The target is a bacterial plasmid stabilization protein.

Target sequence: MYAVKWTETATGLLEAISDKRVQRGIYARAGQLAHSPEDQGKPLVSELAGFRSVRAAGQKYRIVYRVQRQDVIVVVVAVGRRKHGDAADIYALARRLLKQRLVPVPTQRAKK

Starting nanobody, numbered sequentially along the chain: AVQLQASGGGFVQPGGSLRLSCAASGFTRRPFLMGWFRQAPGKEREFVSYIDRFDEKTYYEDSVKGRFTISRDNSKNTVYLQMNSLRAEDTATYYCAATYVVGFGGDNFEYWGQGTQVTVSS

Structure prediction before any mutation:
Amino acid sequence: MYAVKWTETATGLLEAISDKRVQRGIYARAGQLAHSPEDQGKPLVSELAGFRSVRAAGQKYRIVYRVQRQDVIVVVVAVGRRKHGDAADIYALARRLLKQRLVPVPTQRAKK
Amino acid sequence: AVQLQASGGGFVQPGGSLRLSCAASGFTRRPFLMGWFRQAPGKEREFVSYIDRFDEKTYYEDSVKGRFTISRDNSKNTVYLQMNSLRAEDTATYYCAATYVVGFGGDNFEYWGQGTQVTVSS
């Protein structure tokens, strides 16, 4: 069973969601990553290789996370809406955060 | 600097009541879980209660259920423990604690206050 840790940035993103039902839904979904986190969601690719994502809160939100097997922790690095082609899209945000070094750089590259 | 300032302890007779307060300061963002642990002399520290910031659920150790109530003042980043029907076995130092670690079935609290003494005796 994994501990689920939130980065400061991810915490701020969660806090920024004004709809409390959505906020609680995302928080609860992230807690479920304590169990078999690598059997959930999908691995991300390209610039986000080494991270995974799951759907949350009505399936329009995503939780972006990384699994650190050695420490038995899941690190939630970003949360937000899926908005294809929009600068506010969660994956566009995650890429910007990685470039700004506001998320942990993965120690293991994703294979693809 | 991060501080958890616990207060409200004291001496009380069995059946009496006390209200503990814990003010959190120095956190860039408010912790996800805040709560109370206690340690009596010669015993291991044990869980008492915590409150989850986001779903507002409360959790209690079995021996305090129905007697203790945890609550949170969201505007002040402060938690309270209302302790009713106190018993001699509740005598302990009560510690406020906080964490950003969730989804873990343990008491993995990262931040700790200095504690406040509660003494229940005739």

Every structure and every effect on binding described here comes from computation, not experiment.

## Step 1: G103A

Problem: The starting nanobody is the first template, the design to beat. Its CDR3 residue G103 only grazes target M1, Y2, G31 and A34. Can the G103A variant out-bind it?

Solution: No, the prediction is a tie, and G103 stays. The alanine meets target A3, while binder R29 loses its hydrogen bond to the backbone of target E8. The gain and loss may offset each other.

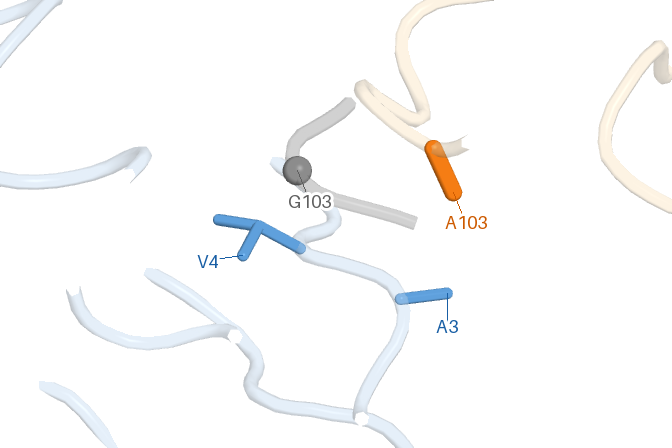
G103A near target A3 and V4, with the old binder overlaid on the new pose, the old residue gray, the new orange and the target blue. Each close-up shows one of several predicted models, with close polar atoms joined by dashes; the discussion ignores those that don't recur across predictions.

## Step 2: F54I

Problem: F54 in CDR2 rests against the target's helical residues L14, Q23 and Y27. How would F54I change the interaction?

Solution: It is predicted to strengthen it, and F54I enters the template. I54 lies against target R24 and Y27 and makes a backbone hydrogen bond to R24. Binder F32 now reaches target L14, although binder R29 loses its hydrogen bond to target E8 and binder R53 its packing against target E15. A smaller, branched hydrophobe may let the loop settle better here.

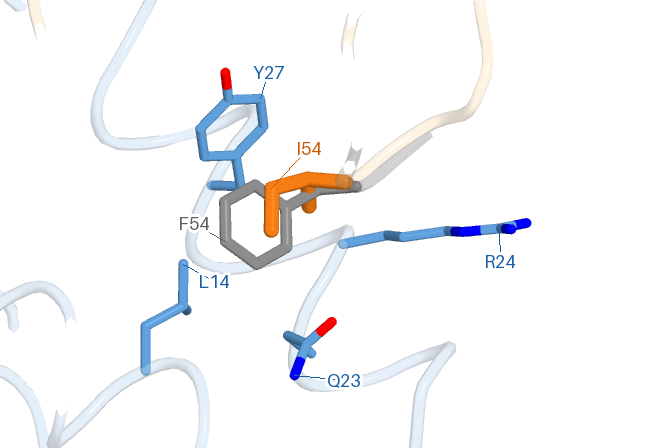
F54I with target L14, Q23, R24 and Y27.

## Step 3: V101E

Problem: V101 in CDR3 touches A3 and K5 on a target strand. With V101E, does the binder become less sticky?

Solution: Yes, it is modelled as less sticky, so V101 stays. The glutamate keeps the A3 contact but loses K5, forming no salt bridge despite their opposite charges. It probably pays for shedding water without gaining a partner.

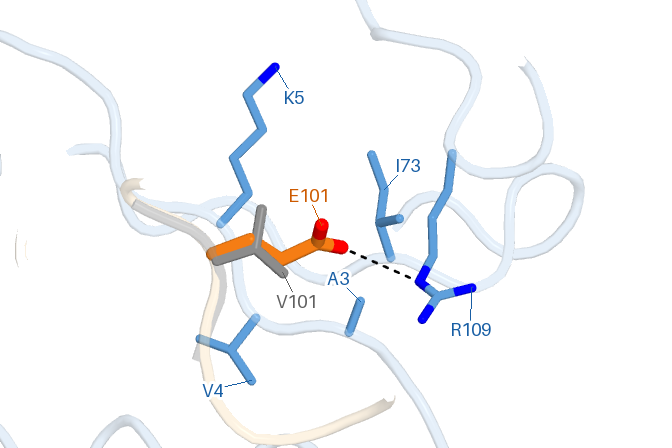
V101E with target A3, V4, K5, I73 and R109.

## Step 4: R29Y

Problem: R29 in CDR1 lies along a target helix at T11 and G12 and forms a salt bridge with E15. Is R29Y deleterious to binding?

Solution: No, it is predicted to be advantageous, and R29Y joins the template. The tyrosine gives up the salt bridge but covers target E8 as well as T11 and G12. Glycine has no side chain, so G12 likely leaves a shallow patch that suits a flat ring better than a flexible arginine.

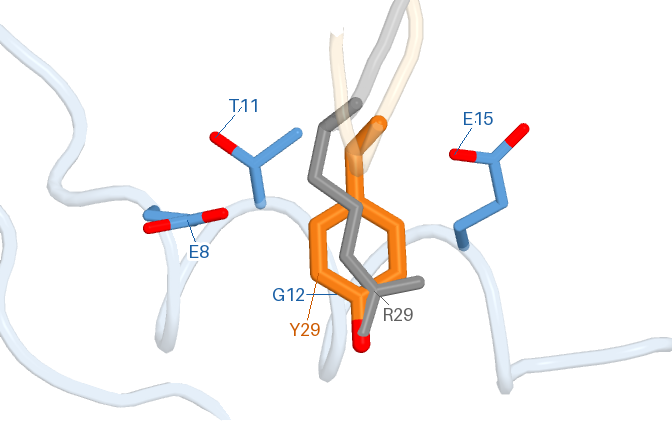
R29Y with target E8, T11, G12 and E15.

## Step 5: F109E

Problem: Binder F109, in CDR3, makes only glancing contact with target R109. Is it correct to say that the F109E variant outperforms the template?

Solution: No, its computed binding is far weaker, and F109 stays. The glutamate just brushes target Q108, the binder shifts, and its I54 no longer nestles against target R24. The phenylalanine may support the shape of CDR3, which would explain a large effect from so little direct contact.

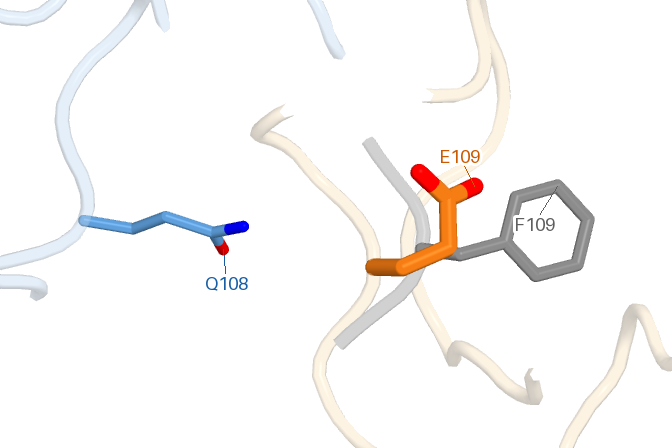
F109E with target Q108.

## Step 6: F32L

Problem: F32 in CDR1 sits among target W6, T11, L14 and Y27. Can the F32L variant out-bind the template?

Solution: Yes, it is predicted to, and F32L is carried forward. Leucine keeps W6 and Y27 but releases T11 and L14, while binder I54 trades its packing against target R24 for L14. The smaller side chain may let the binder's residues share this hydrophobic patch more comfortably.

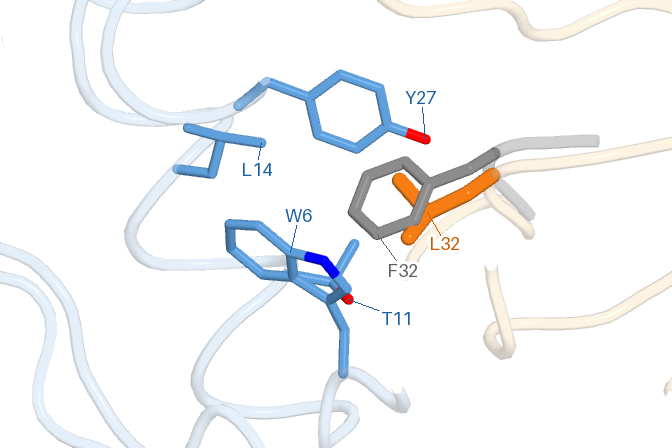
F32L with target W6, T11, L14 and Y27.

## Step 7: D52L

Problem: D52 in CDR2 leans on target Y27 and hydrogen bonds to it. How would D52L change the interaction?

Solution: It is expected to weaken it greatly, so D52 stays. The variant cannot be placed reliably on the target, leaving its contacts unknown. Leucine resembles aspartate in shape but cannot accept a hydrogen bond from a tyrosine hydroxyl, a plausible cause of the loss.

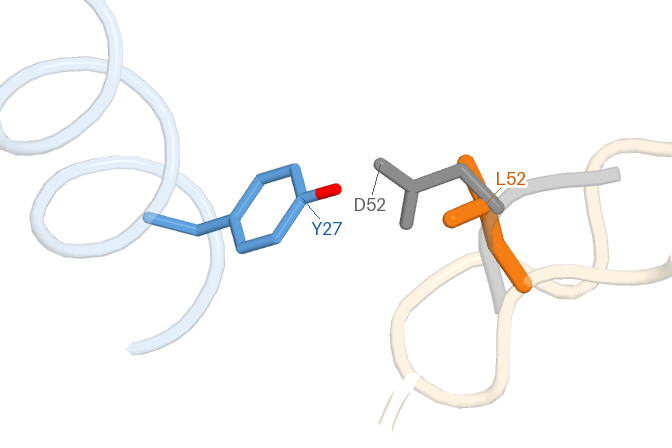
D52L with target Y27.

## Step 8: Y100F

Problem: Y100 in CDR3 forms a backbone-to-backbone hydrogen bond with target W6 and touches E8 and T11. Does Y100F make the binder less sticky?

Solution: No, it is modelled as about equally sticky, and the template keeps Y100. Phenylalanine preserves the backbone bond and the T11 contact while losing E8. The hydroxyl therefore seems to contribute little.

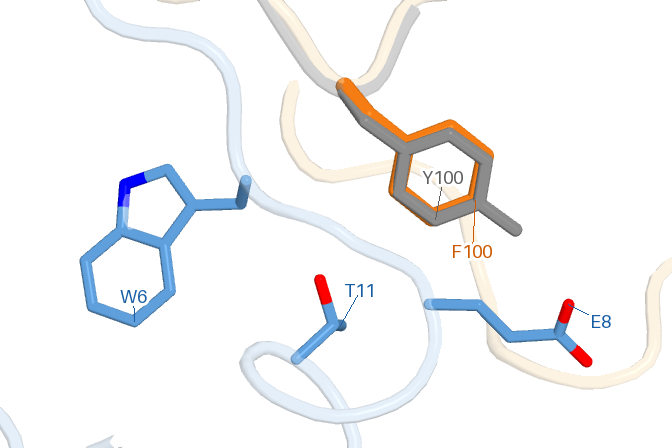
Y100F with target W6, E8 and T11.

## Step 9: V102I

Problem: V102 in CDR3 pairs its backbone with that of target V4 and contacts target Y27. Is V102I deleterious to binding?

Solution: No, it is predicted to be neutral, and V102 stays. Isoleucine keeps both interactions, suggesting room for an extra carbon. Binder R30 gains a salt bridge with target E15 and binder Y100 settles against target W6, without a clear net benefit.

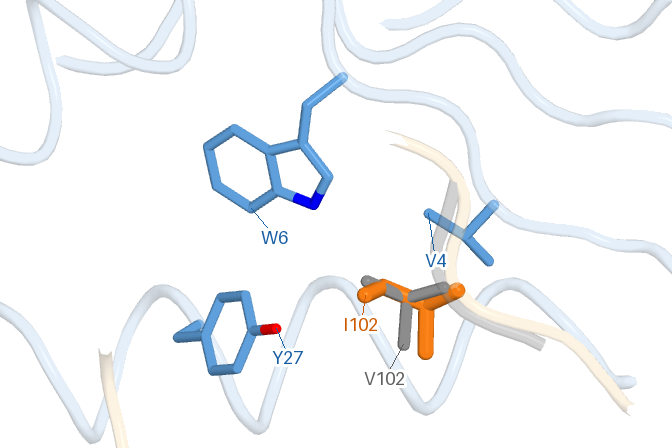
V102I with target V4, W6 and Y27.

## Step 10: F104V

Problem: F104 in CDR3 rests on M1, at the start of the target chain. Is it correct to say that the F104V variant outperforms the template?

Solution: No, computed binding is on par, and F104 stays. Valine finds no lasting contact with the target, so the ring's contact with M1 is probably worth little, perhaps because chain ends tend to be mobile.

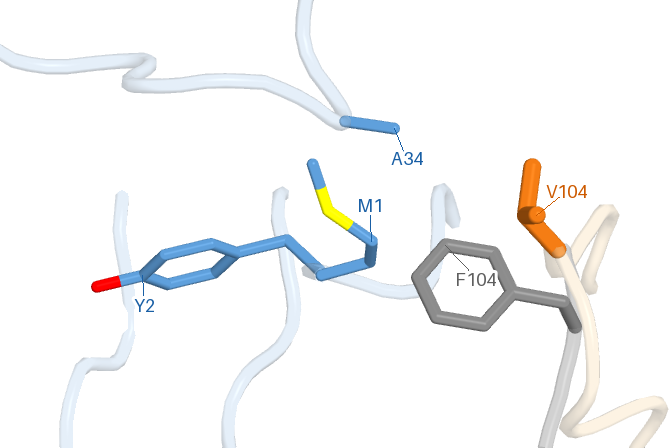
F104V with target M1, Y2 and A34.

## Step 11: D52I

Problem: Binder D52 still lies against target Y27 and hydrogen bonds to it. Can the D52I variant out-bind the template?

Solution: No, it is predicted to fall far short, and D52 remains. Isoleucine touches Y27 without the hydrogen bond, and binder E56 loses its salt bridge with target R24. New contacts from binder I54 to target Q23 and R24 do not compensate, nor does a salt bridge from binder R30 to target E15. Together with D52L, this suggests that Y27 needs a polar partner here.

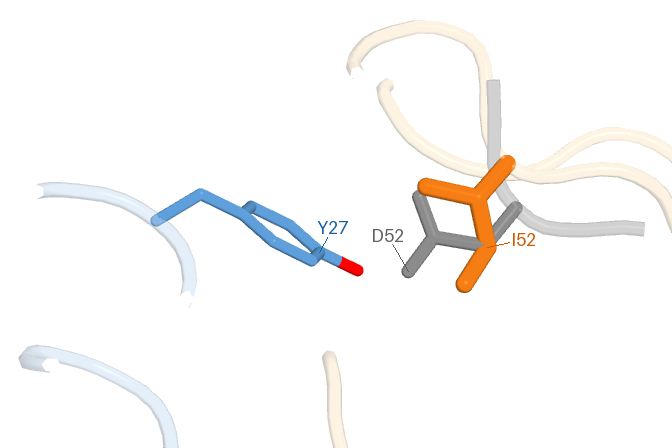
D52I with target Y27.

## Step 12: F104Y

Problem: The ring of binder F104 contacts target M1. How would F104Y, which adds a hydroxyl, change the interaction?

Solution: By prediction, it likely wouldn't change it, so F104 stays. Tyrosine keeps the M1 contact, binder R30 forms a salt bridge with target E15, and binder Y100 leans on target W6. With valine also tolerated, position 104 appears undemanding.

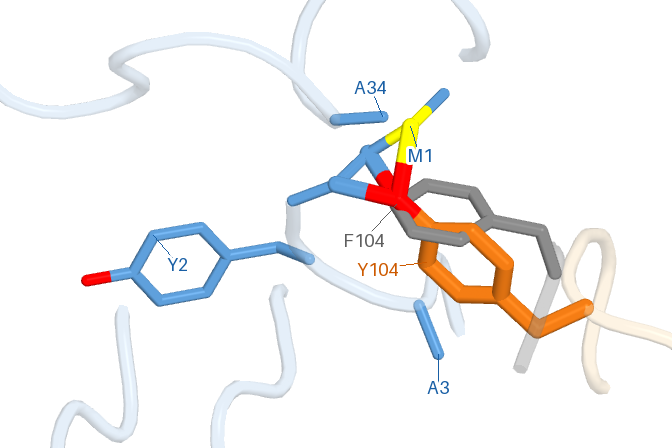
F104Y with target M1, Y2, A3 and A34.

## Step 13: Y111D

Problem: Y111 in CDR3 only skims target E8. With Y111D, does the binder become less sticky?

Solution: Yes, it is modelled as far less sticky, and Y111 is kept. Aspartate holds no consistent target contact, and binder Y29 loses touch with target T11. The contacts alone hardly explain so large a drop. The ring may brace the binder's loops, or the new charge may repel E8.

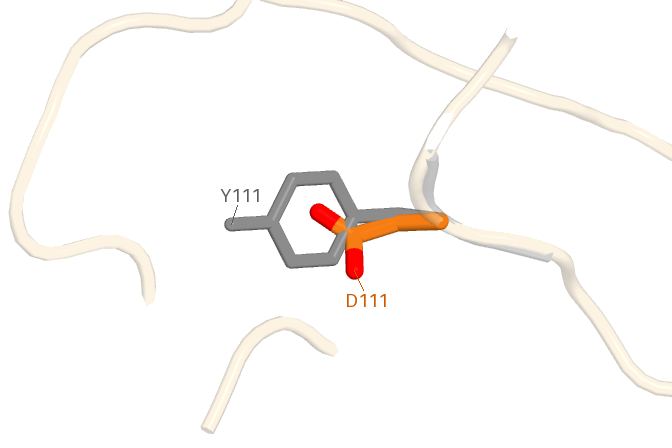
Y111D with the old binder overlaid on the new pose and no target residue near enough to draw.

## Step 14: Y29L

Problem: Y29 in CDR1 covers target E8, T11 and G12. Is Y29L deleterious to binding?

Solution: Yes, it is predicted to be strongly deleterious, so Y29 stays. Leucine reaches E8 and G12 but misses T11. Being hydrophobic is apparently not enough, as a branched side chain may not span this helical face the way a flat ring does.

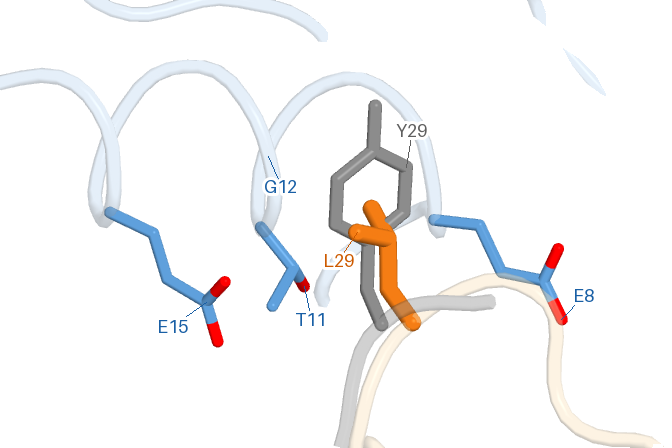
Y29L with target E8, T11, G12 and E15.

## Step 15: I54H

Problem: I54 in CDR2 fits against target L14 and Y27 and makes a backbone hydrogen bond to R24. Is it correct to say that the I54H variant outperforms the template?

Solution: No, its computed binding is much weaker, and I54 stays. No dependable bound arrangement emerges, so any reason is tentative. Histidine's polar ring probably suits this greasy patch less well than either isoleucine or phenylalanine.

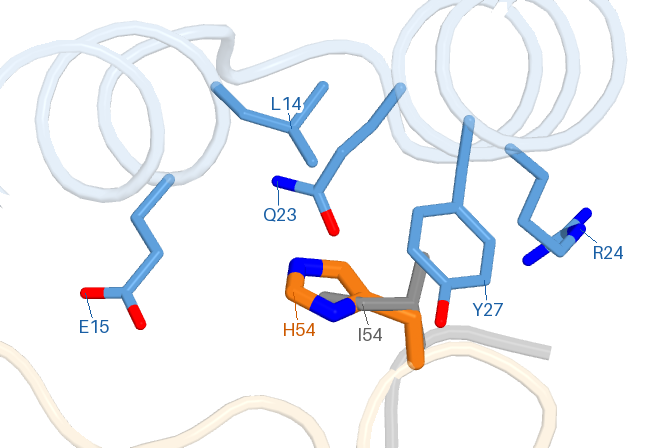
I54H with target L14, E15, Q23, R24 and Y27.

## Step 16: V101T

Problem: In the current template, V101 lies against target K5. Can the V101T variant out-bind the template?

Solution: No, it is predicted to tie, and V101 stays. Threonine has nearly the same shape and keeps the K5 contact. Set beside V101E, this suggests that the site accepts some polarity in a small, beta-branched residue more readily than a longer, charged side chain.

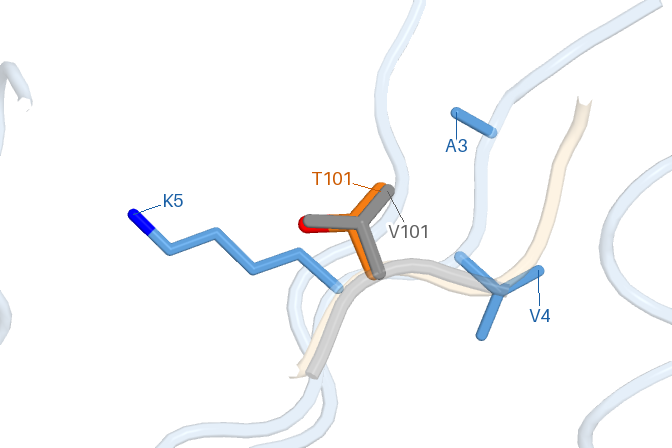
V101T with target A3, V4 and K5.

## Step 17: V102F

Problem: Binder V102 touches target Y27 while its backbone hydrogen bonds to that of target V4. How would V102F change the interaction?

Solution: It is expected to weaken it sharply, so V102 stays. The backbone bond survives, but the ring meets target G31 instead of Y27, and binder Y29 loses target T11. A space that accommodates valine or isoleucine is probably too tight for phenylalanine.

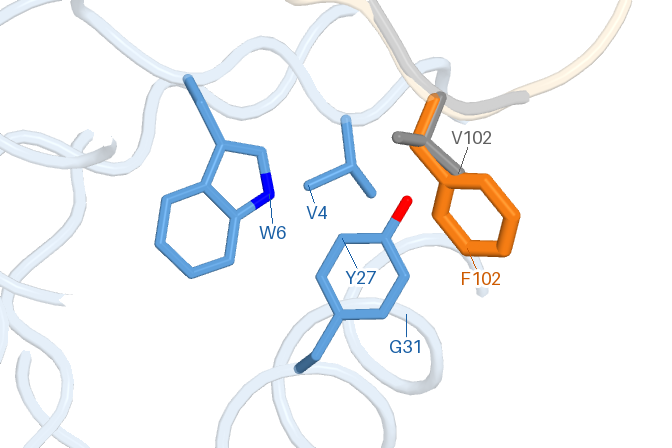
V102F with target V4, W6, Y27 and G31.

## Step 18: Y100R

Problem: Binder Y100 contacts target E8 and T11 and pairs its backbone with that of W6. Does Y100R make the binder less sticky?

Solution: Yes, it is modelled as less sticky, and Y100 stays. Arginine retains these interactions, rests against W6 and adds a hydrogen bond to its backbone, so the contacts do not explain the loss. Confining a flexible, charged side chain may cost more than the additions return.

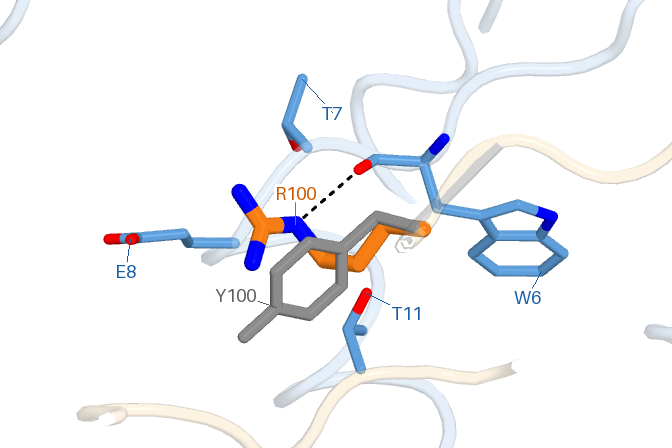
Y100R with target W6, T7, E8 and T11.

## Step 19: Y29F

Problem: Binder Y29 lies across target E8, T11 and G12. Is Y29F, which removes its hydroxyl, deleterious to binding?

Solution: No, it is predicted to be neutral, and Y29 stays. Phenylalanine covers the same residues. Given the poorer predictions for arginine and leucine, the aromatic ring appears to be what matters.

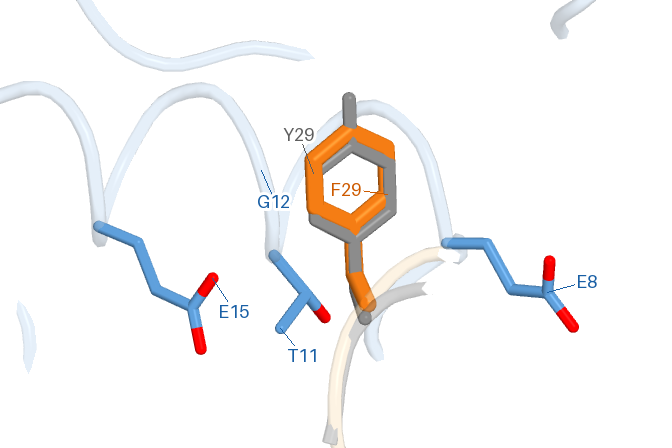
Y29F with target E8, T11, G12 and E15.

## The resulting design

The best design in the series carries F54I, R29Y and F32L. Its interface is modelled with confidence, and its predicted binding is far better than that of the starting nanobody.

Final sequence: AVQLQASGGGFVQPGGSLRLSCAASGFTYRPLLMGWFRQAPGKEREFVSYIDRIDEKTYYEDSVKGRFTISRDNSKNTVYLQMNSLRAEDTATYYCAATYVVGFGGDNFEYWGQGTQVTVSS

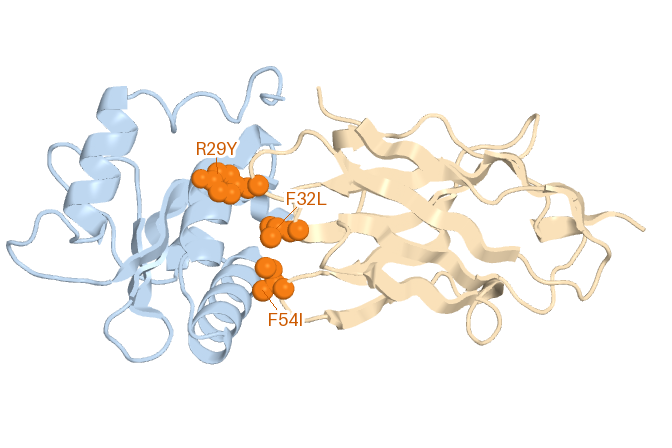
The whole final complex, with the target pale blue, the binder pale orange and the side chains from R29Y, F32L and F54I as orange spheres.

## What this target wants from a binder

Around the target's helices, the predictions favor hydrophobic side chains of well-matched shape. Binder position 29 does best with tyrosine or phenylalanine over target E8, T11 and G12. Leucine at 32, against target W6 and Y27, and isoleucine at 54, against target L14 and Y27, are both preferred to phenylalanine. Beside them, binder D52 is favored as a hydrogen-bond partner for target Y27. Modelled salt bridges join binder R53, E56 and E110 to target E15, R24 and K5, respectively, though no step tests them directly.

Along the target's strand, binder positions 100 and 102 make backbone hydrogen bonds to W6 and V4. The predictions favor tyrosine or phenylalanine at 100, valine or threonine at 101, and valine or isoleucine at 102. Positions 103 and 104 are indifferent to the mutations tried.

In the binder, the predictions argue against leucine at 29, hydrophobic replacements at 52, histidine at 54, arginine at 100, glutamate at 101 and a bulky ring at 102. They also strongly favor keeping F109 and Y111 over acidic replacements, even though these rings scarcely reach the target.